Engineer: The target is a putative ArsR family transcriptional regulator from Mycobacteriales.

Target sequence: MLHAAPTLDEQVDILKALADPVRLDLLRRIAAVDEMACTDLVDESHVSASTVSYHVKTLRTAGLVQVRKEGRNFHYTYRPETARALAAALNSLG

Starting nanobody, numbered sequentially: QVQLQESGGGLVQPGGSLRLSCAASGTIIEYNYMGWYRQAPGKERELVASIWDEDFIDYAESVEGRFTISRDNVKNTLYLQMNSLKPEDTAMYYCRDEMTESWGQGTQVTVSS

Structure prediction before any mutation:
């Protein structure tokens, strides 16, 4: 989704989205499969559906997750390019 | 413990407007995927509109352009603004929290001259 290097504000938003142990665990679970069904994520994460929904919204806003809606069903895909862009930005510090 | 309370239904003439409200407790509307459904006599309950966030709003084809789903996260309330109402919009309208699979009791909308 990023078509240019992330701005400082975008970098901060990605970092904030990653700075929560529950949200990071959810991201790792999403990244471990090609596409994660919302119901499967809720089942394996042991947090409420509302909590999952809230954290995924944060991850999506930061560009870390793409959401596909099919009827009432939500599916999540990890977006590795966002994390790669952040890593490149951090590496440029030194 | 999830409770959804619909209000705002009533009798209205064709072309009129109504605004339905769904006050929620025991759940946080801002976090969730929420929907408005309707059921006319002798018909199955059907989705009218749904919202997850501003980028994921869907409408049934029959109401698109006339109905608007929205929410007030401070009041924890879901809304359905219904404009240009037609007799075929007559139904019991239900609020649903798709994440908890909870339903409200419904509010009747009747469009009749």
């Amino acid at each position: 989704m990023l078509h240019a290097a992330p701005t400082l504000d975008e970098q901060v938003d990605i970092l904030k989205a990653l700075a929560d142990p529950v949200r990071l665990d959810l991201l790792r679970r999403i990244a471990a499969v090609d596409e994660m069904a919302c119901t499967d994520l809720v089942d394996e994460s042991h947090v409420s559906a509302s909590t999952v929904s809230y954290h995924v919204k944060t991850l999506r806003t930061a560009g870390l997750v793409q959401v596909r809606k099919e009827g009432r069903n939500f599916h999540y895909t990890y977006r590795p390019e966002t994390a790669r862009a952040l890593a490149a930005a951090l590496n440029s510090l030194g | 413990q999830v409770q959804l309370q619909e209000s705002g239904g009533g009798l209205v003439q064709p072309g009129g407007s109504l605004r339905l409200s769904c006050a929620a407790s025991g759940t946080i509307i801002e976090y969730n995927y929420m929907g408005w459904y309707r059921q006319a006599p002798g018909k199955e309950r059907e989705l009218v509109a749904s919202i997850w966030d501003e980028d994921f709003i869907d409408y049934a084809e029959s109401v698109e352009g006339r109905f608007t789903i929205s929410r007030d996260n401070v009041k924890n309330t879901l809304y359905l603004q219904m404009n240009s109402l037609k007799p075929e919009d007559t139904a019991m309208y239900y609020c649903r929290d798709e994440m908890t699979e909870s339903w409200g009791q419904g509010t009747q909308v009747t469009v009749s001259s």

Analyst: Every structure and outcome here is a computed prediction, untested by experiment.

Engineer: The first trial pairs Y31W in CDR1 with E98D in CDR3. What happens?

Analyst: The predicted effect is positive, so this becomes the baseline. Like the tyrosine, W31 rests against target S50 and Y54, with a backbone hydrogen bond to S53. D98 keeps the salt bridge to target R72, and binder M99 gains contact with target S53. The larger ring may cover the helix better, but neither substitution is tested alone.

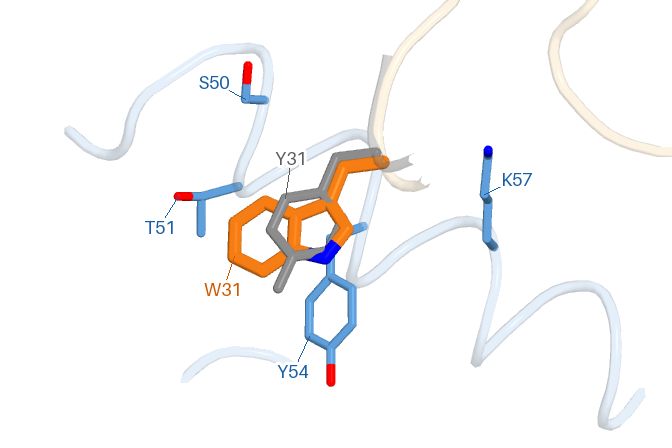
Y31W beside target S50, T51, Y54 and K57, with the old side chain gray, the new one orange and target residues blue. Only one of the repeated predictions is pictured each time, with dashes for its possible hydrogen bonds; the text counts only contacts that most of the models share.

Engineer: What about D55N, in CDR2?

Analyst: It comes out behind in the prediction. D55 lies against target R60 and forms a salt bridge with it, whereas neutral asparagine makes only a backbone hydrogen bond. Binder Y33 also loses its hydrogen bond to target K69. The charge at 55 probably helps anchor the loop.

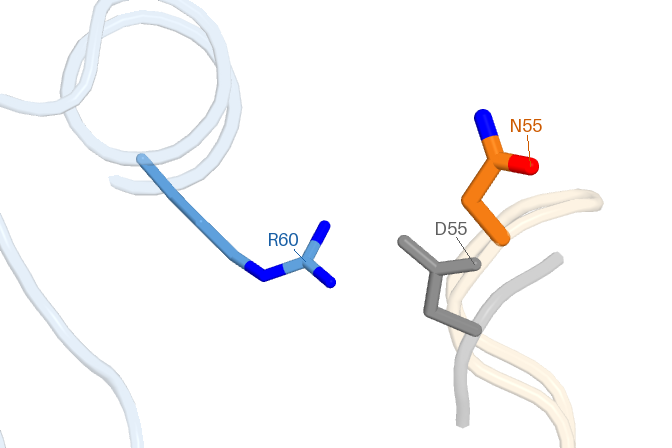
D55N with target R60.

Engineer: And Y33F in CDR1, together with D55L?

Analyst: That is a much poorer predicted binder, with no reliable placement on the target. Phenylalanine lacks the hydroxyl Y33 offers target K69, and leucine cannot pair with target R60. Either loss could contribute.

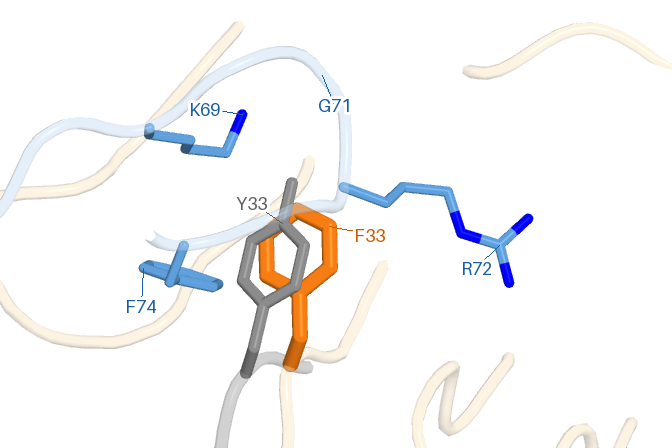
Y33F near target K69, G71, R72 and F74.

Engineer: How do D53N in CDR2 and D98G fare?

Analyst: They fall far behind in the prediction. In the baseline, these aspartates form salt bridges with target R60 and R72, respectively. Removing their charges plausibly suits this basic surface badly, though the variant's position is too uncertain to show new contacts.

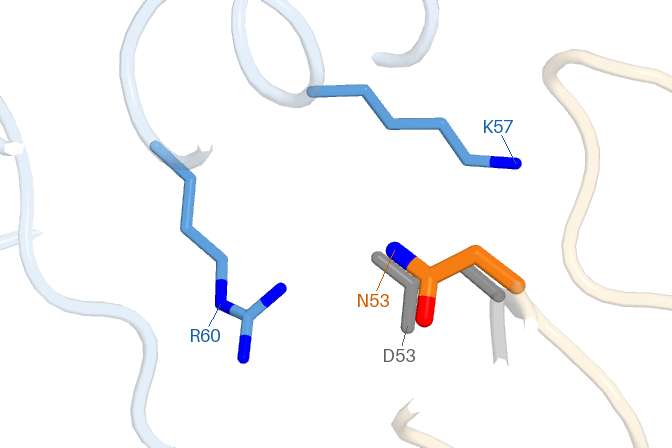
D53N, laid onto the earlier design's pose, with target K57 and R60.

Engineer: What does W52Y do, in CDR2?

Analyst: The predicted effect is strongly negative, and no dependable binding arrangement emerges. W52 spans helix and strands, touching target V56, K57, R60, V67 and F74 and hydrogen bonding to S53. Tyrosine is also aromatic, but its smaller ring presumably cannot fill that space and make the same bond.

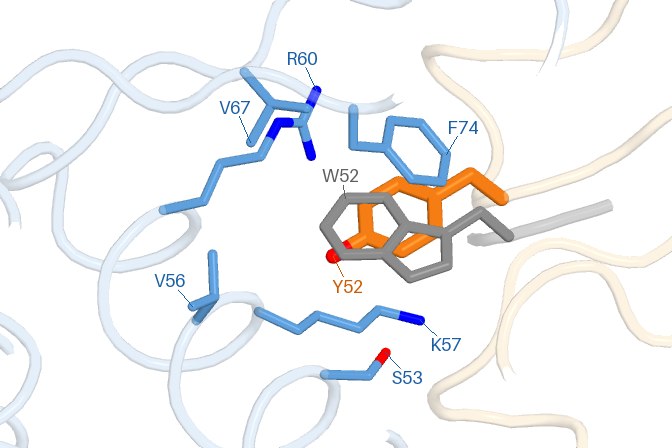
W52Y among target S53, V56, K57, R60, V67 and F74.

Engineer: Next are D55E and D58P, both in CDR2.

Analyst: The pair comes out well behind, without a trustworthy predicted complex. Proline removes the charge D58 pairs with target K69 and may distort the backbone. Glutamate keeps the charge facing target R60 but lengthens its reach. Their effects cannot be separated.

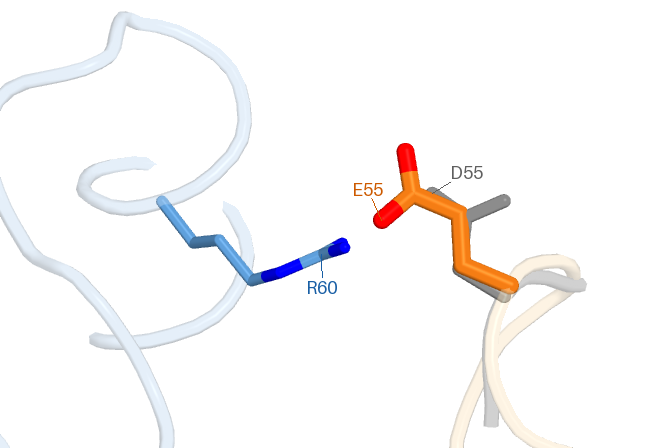
D55E, laid onto the earlier design's pose, with target R60.

Engineer: Suppose D55E comes with N32D in CDR1 instead?

Analyst: This is a far poorer predicted binder, and its docking is unresolved. Binder N32 touches and hydrogen bonds to target S50, and aspartate would lose the amide's ability to donate a hydrogen bond. The longer acid at 55 is an equally possible cause.

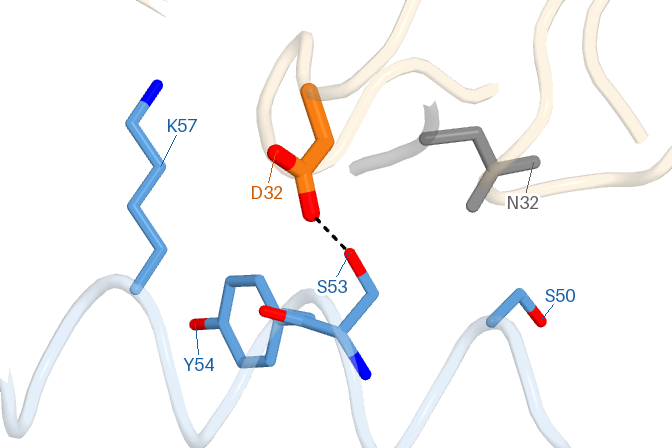
N32D near target S50, S53, Y54 and K57.

Engineer: What follows from D53H with R96L in CDR3?

Analyst: A large negative effect is predicted. Leucine replaces a positive charge near target R72 with a packing contact, which looks helpful. However, H53 leans on target K57 in place of the salt bridge to R60, and binder W52 loses its backbone hydrogen bond to K57. Those losses may outweigh any relief from repulsion.

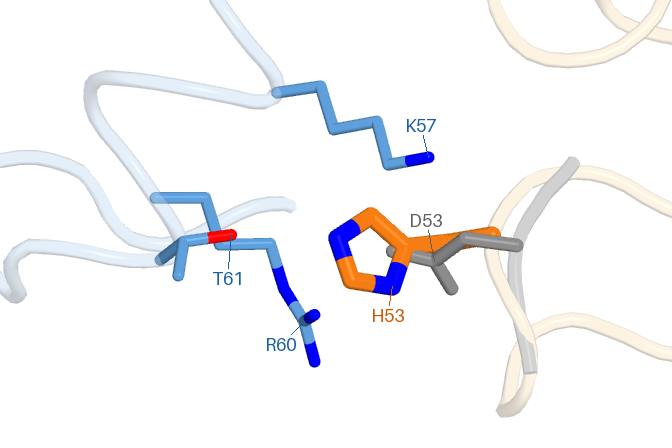
D53H with target K57, R60 and T61.

Engineer: How about Y33F with D53F?

Analyst: The prediction puts it behind the baseline. F33 contacts target V67 and F74 but gives up the hydrogen bond to K69. F53 trades the salt bridge with target R60 for packing against Y54 and K57. Binder E30 and W52 also lose their backbone bonds to target K57. The added nonpolar contact apparently fails to compensate.

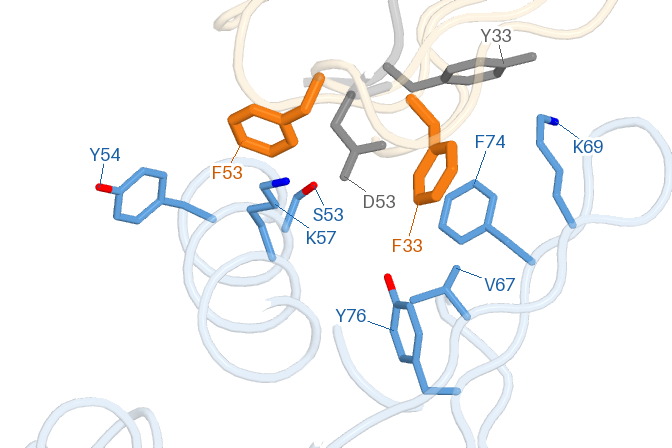
Y33F and D53F with target S53, Y54, K57, V67, K69, F74 and Y76.

Engineer: And F56W, in CDR2?

Analyst: It gives a better predicted binder and is carried forward. W56 still sits against target R60 and V67, though no longer K69, and its broader ring may cover them better. Binder M99 gains contact with target F74, and binder D53 with target K57. Yet D53 and D58 lose their salt bridges, so the contacts only partly explain the gain.

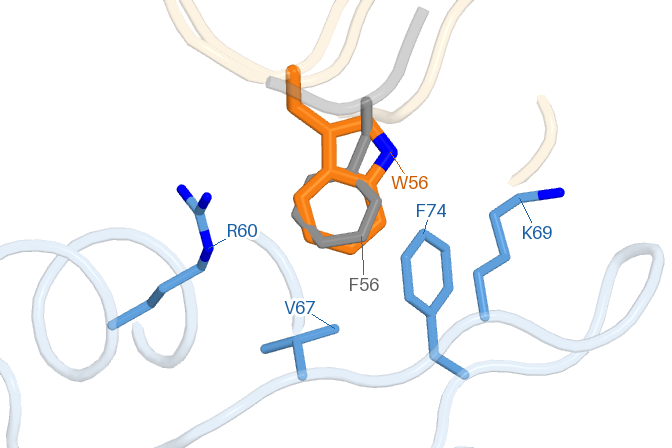
F56W beside target R60, V67, K69 and F74.

Engineer: From that baseline, what do W31F and Y33D do?

Analyst: They come out far behind in the prediction. F31 keeps the tryptophan's partners, target S50, S53 and Y54. D33 turns the hydrogen bond with target K69 into a salt bridge and still touches F74. Binder D53 loses contact with target K57, and binder M99 with target S50. Smaller side chains may cover too little surface, but the contacts hardly account for such a drop.

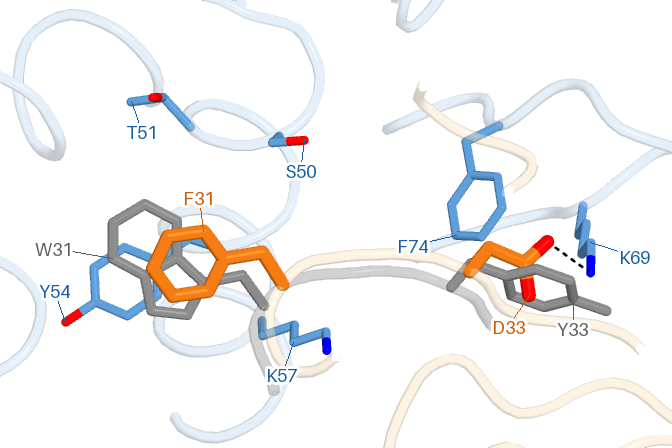
W31F and Y33D with target S50, T51, Y54, K57, K69 and F74.

Engineer: What about N32R with D55E?

Analyst: The predicted effect is heavily negative, leaving no credible pose. Arginine brings bulk and positive charge where binder N32 fits against target S50. D55E could also upset the pairing with target R60; it has fared badly with each partner, but is never tested alone.

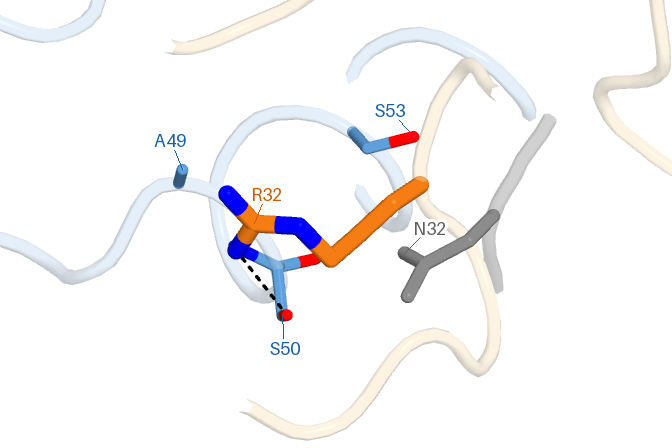
N32R near target A49, S50 and S53.

Engineer: And Y33F combined with D98K?

Analyst: It is a much poorer predicted binder, with an uncertain position on the target. The hydroxyl that bonds to target K69 disappears. D98 only grazes target R72 in this baseline, but a lysine there could repel it.

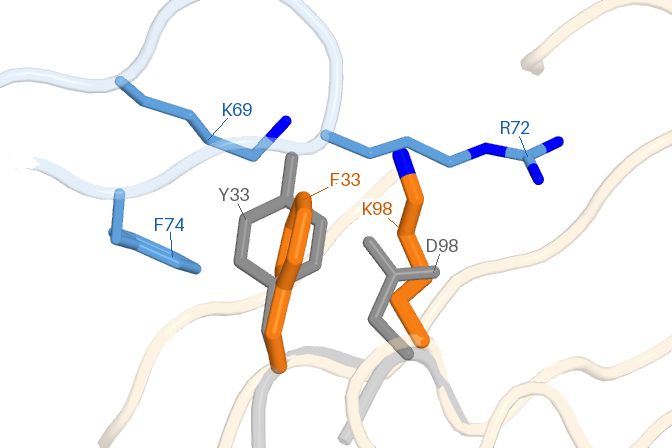
Y33F and D98K, laid onto the earlier design's pose, with target K69, R72 and F74.

Engineer: How does Y33D fare alongside D58E?

Analyst: The pair comes out ahead in the prediction and becomes the baseline. D33 replaces tyrosine's hydrogen bond to target K69 with salt bridges to K69 and R72, while still touching F74. D58 lacked a steady contact, but the longer E58 reaches those same basic residues. Binder framework residues Y37 and L47 now engage target R72, and binder R96 is no longer close to it. Since Y33D did badly with W31F, its value seems to depend on its neighbors.

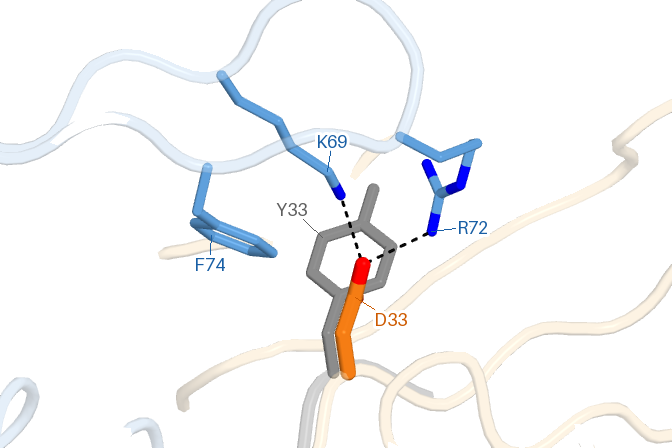
Y33D with target K69, R72 and F74.

Engineer: What happens with D33G and D55N?

Analyst: The predicted effect is sharply negative, and no convincing complex forms. Glycine removes the side chain meeting target K69, R72 and F74, while asparagine removes the charge facing R60. Both basic patches probably lose an anchor.

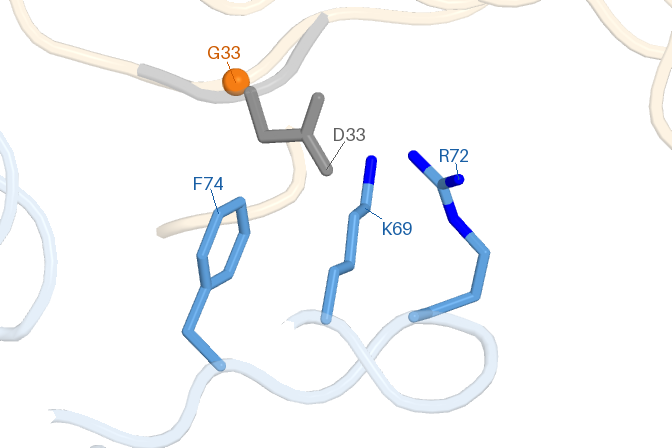
D33G, laid onto the earlier design's pose, with target K69, R72 and F74.

Engineer: And D33N with D55N?

Analyst: That comes out behind in the prediction, though less so than with glycine. N33 retains contact with target F74, which may soften the loss of its salt bridges. N55 scarcely reaches target R60, which pairs with binder D53 instead, and binder E58 loses its bridge to target R72. Matching the aspartates' shape appears insufficient without their charge.

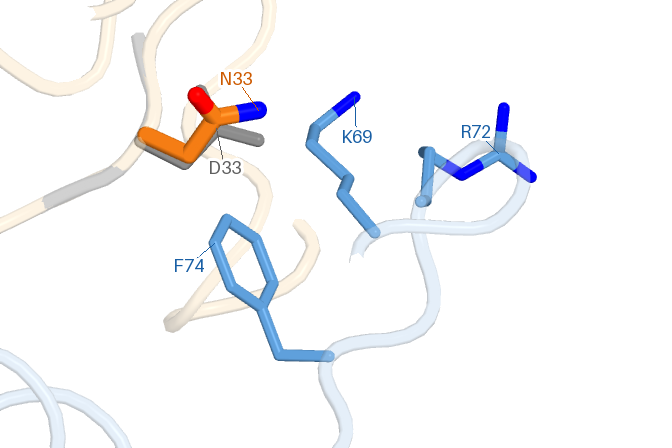
D33N with target K69, R72 and F74.

Engineer: What about D55S with D98L?

Analyst: The result is a far poorer predicted binder. The salt bridge to target R60 becomes a hydrogen bond from S55, and the one to target R72 becomes packing from L98. Binder D33, Y37 and L47 also let go of that arginine, suggesting the network around it unravels.

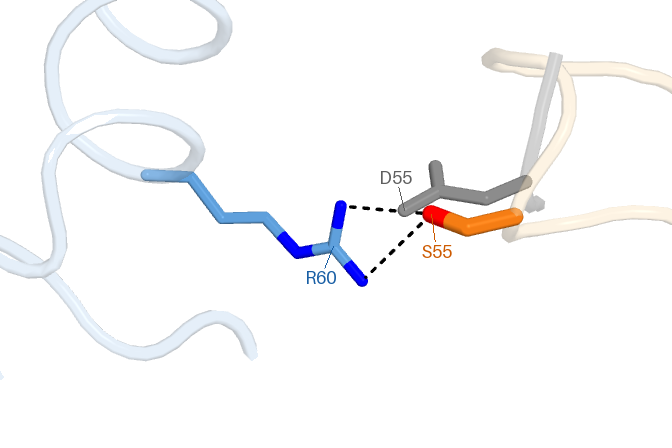
D55S with target R60.

Engineer: Which design is best overall?

Analyst: The one carrying Y31W, Y33D, F56W, D58E and E98D. It comes out far ahead of the start in the prediction, with a confidently modelled interface.

Final sequence: QVQLQESGGGLVQPGGSLRLSCAASGTIIEWNDMGWYRQAPGKERELVASIWDEDWIEYAESVEGRFTISRDNVKNTLYLQMNSLKPEDTAMYYCRDDMTESWGQGTQVTVSS

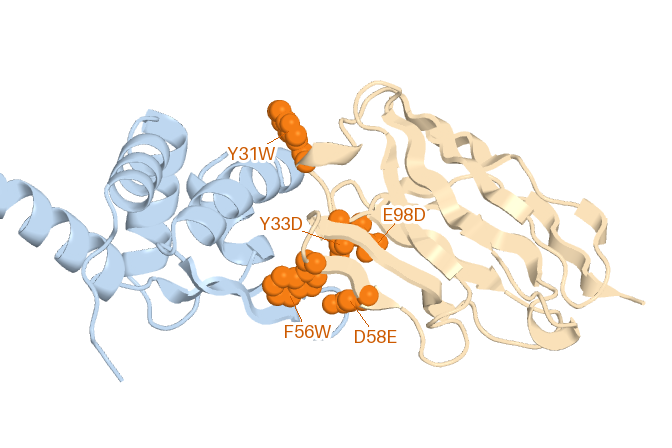
The whole final complex, with the target pale blue, the binder pale orange and side chains that differ from the start as orange spheres.

Engineer: So what does this target want from a binder?

Analyst: The predictions favor large aromatic side chains flanked by acids. Binder W52 covers the patch around target V56, V67 and F74, W56 lies against target R60 and V67, and W31 against target S50 and Y54. The tryptophans at 52 and 56 are supported by single substitutions, as is binder D55 opposite target R60. Binder D33, E58 and D98 surround target K69 and R72, though their evidence comes from paired changes. The small, polar N32 appears to suit target S50.

The predictions argue against shrinking W52 or neutralizing D55. More tentatively, they disfavor lengthening 55, removing the acids at 33, 53, 58 or 98, putting a charge at 32, or adding positive charge near this already basic surface.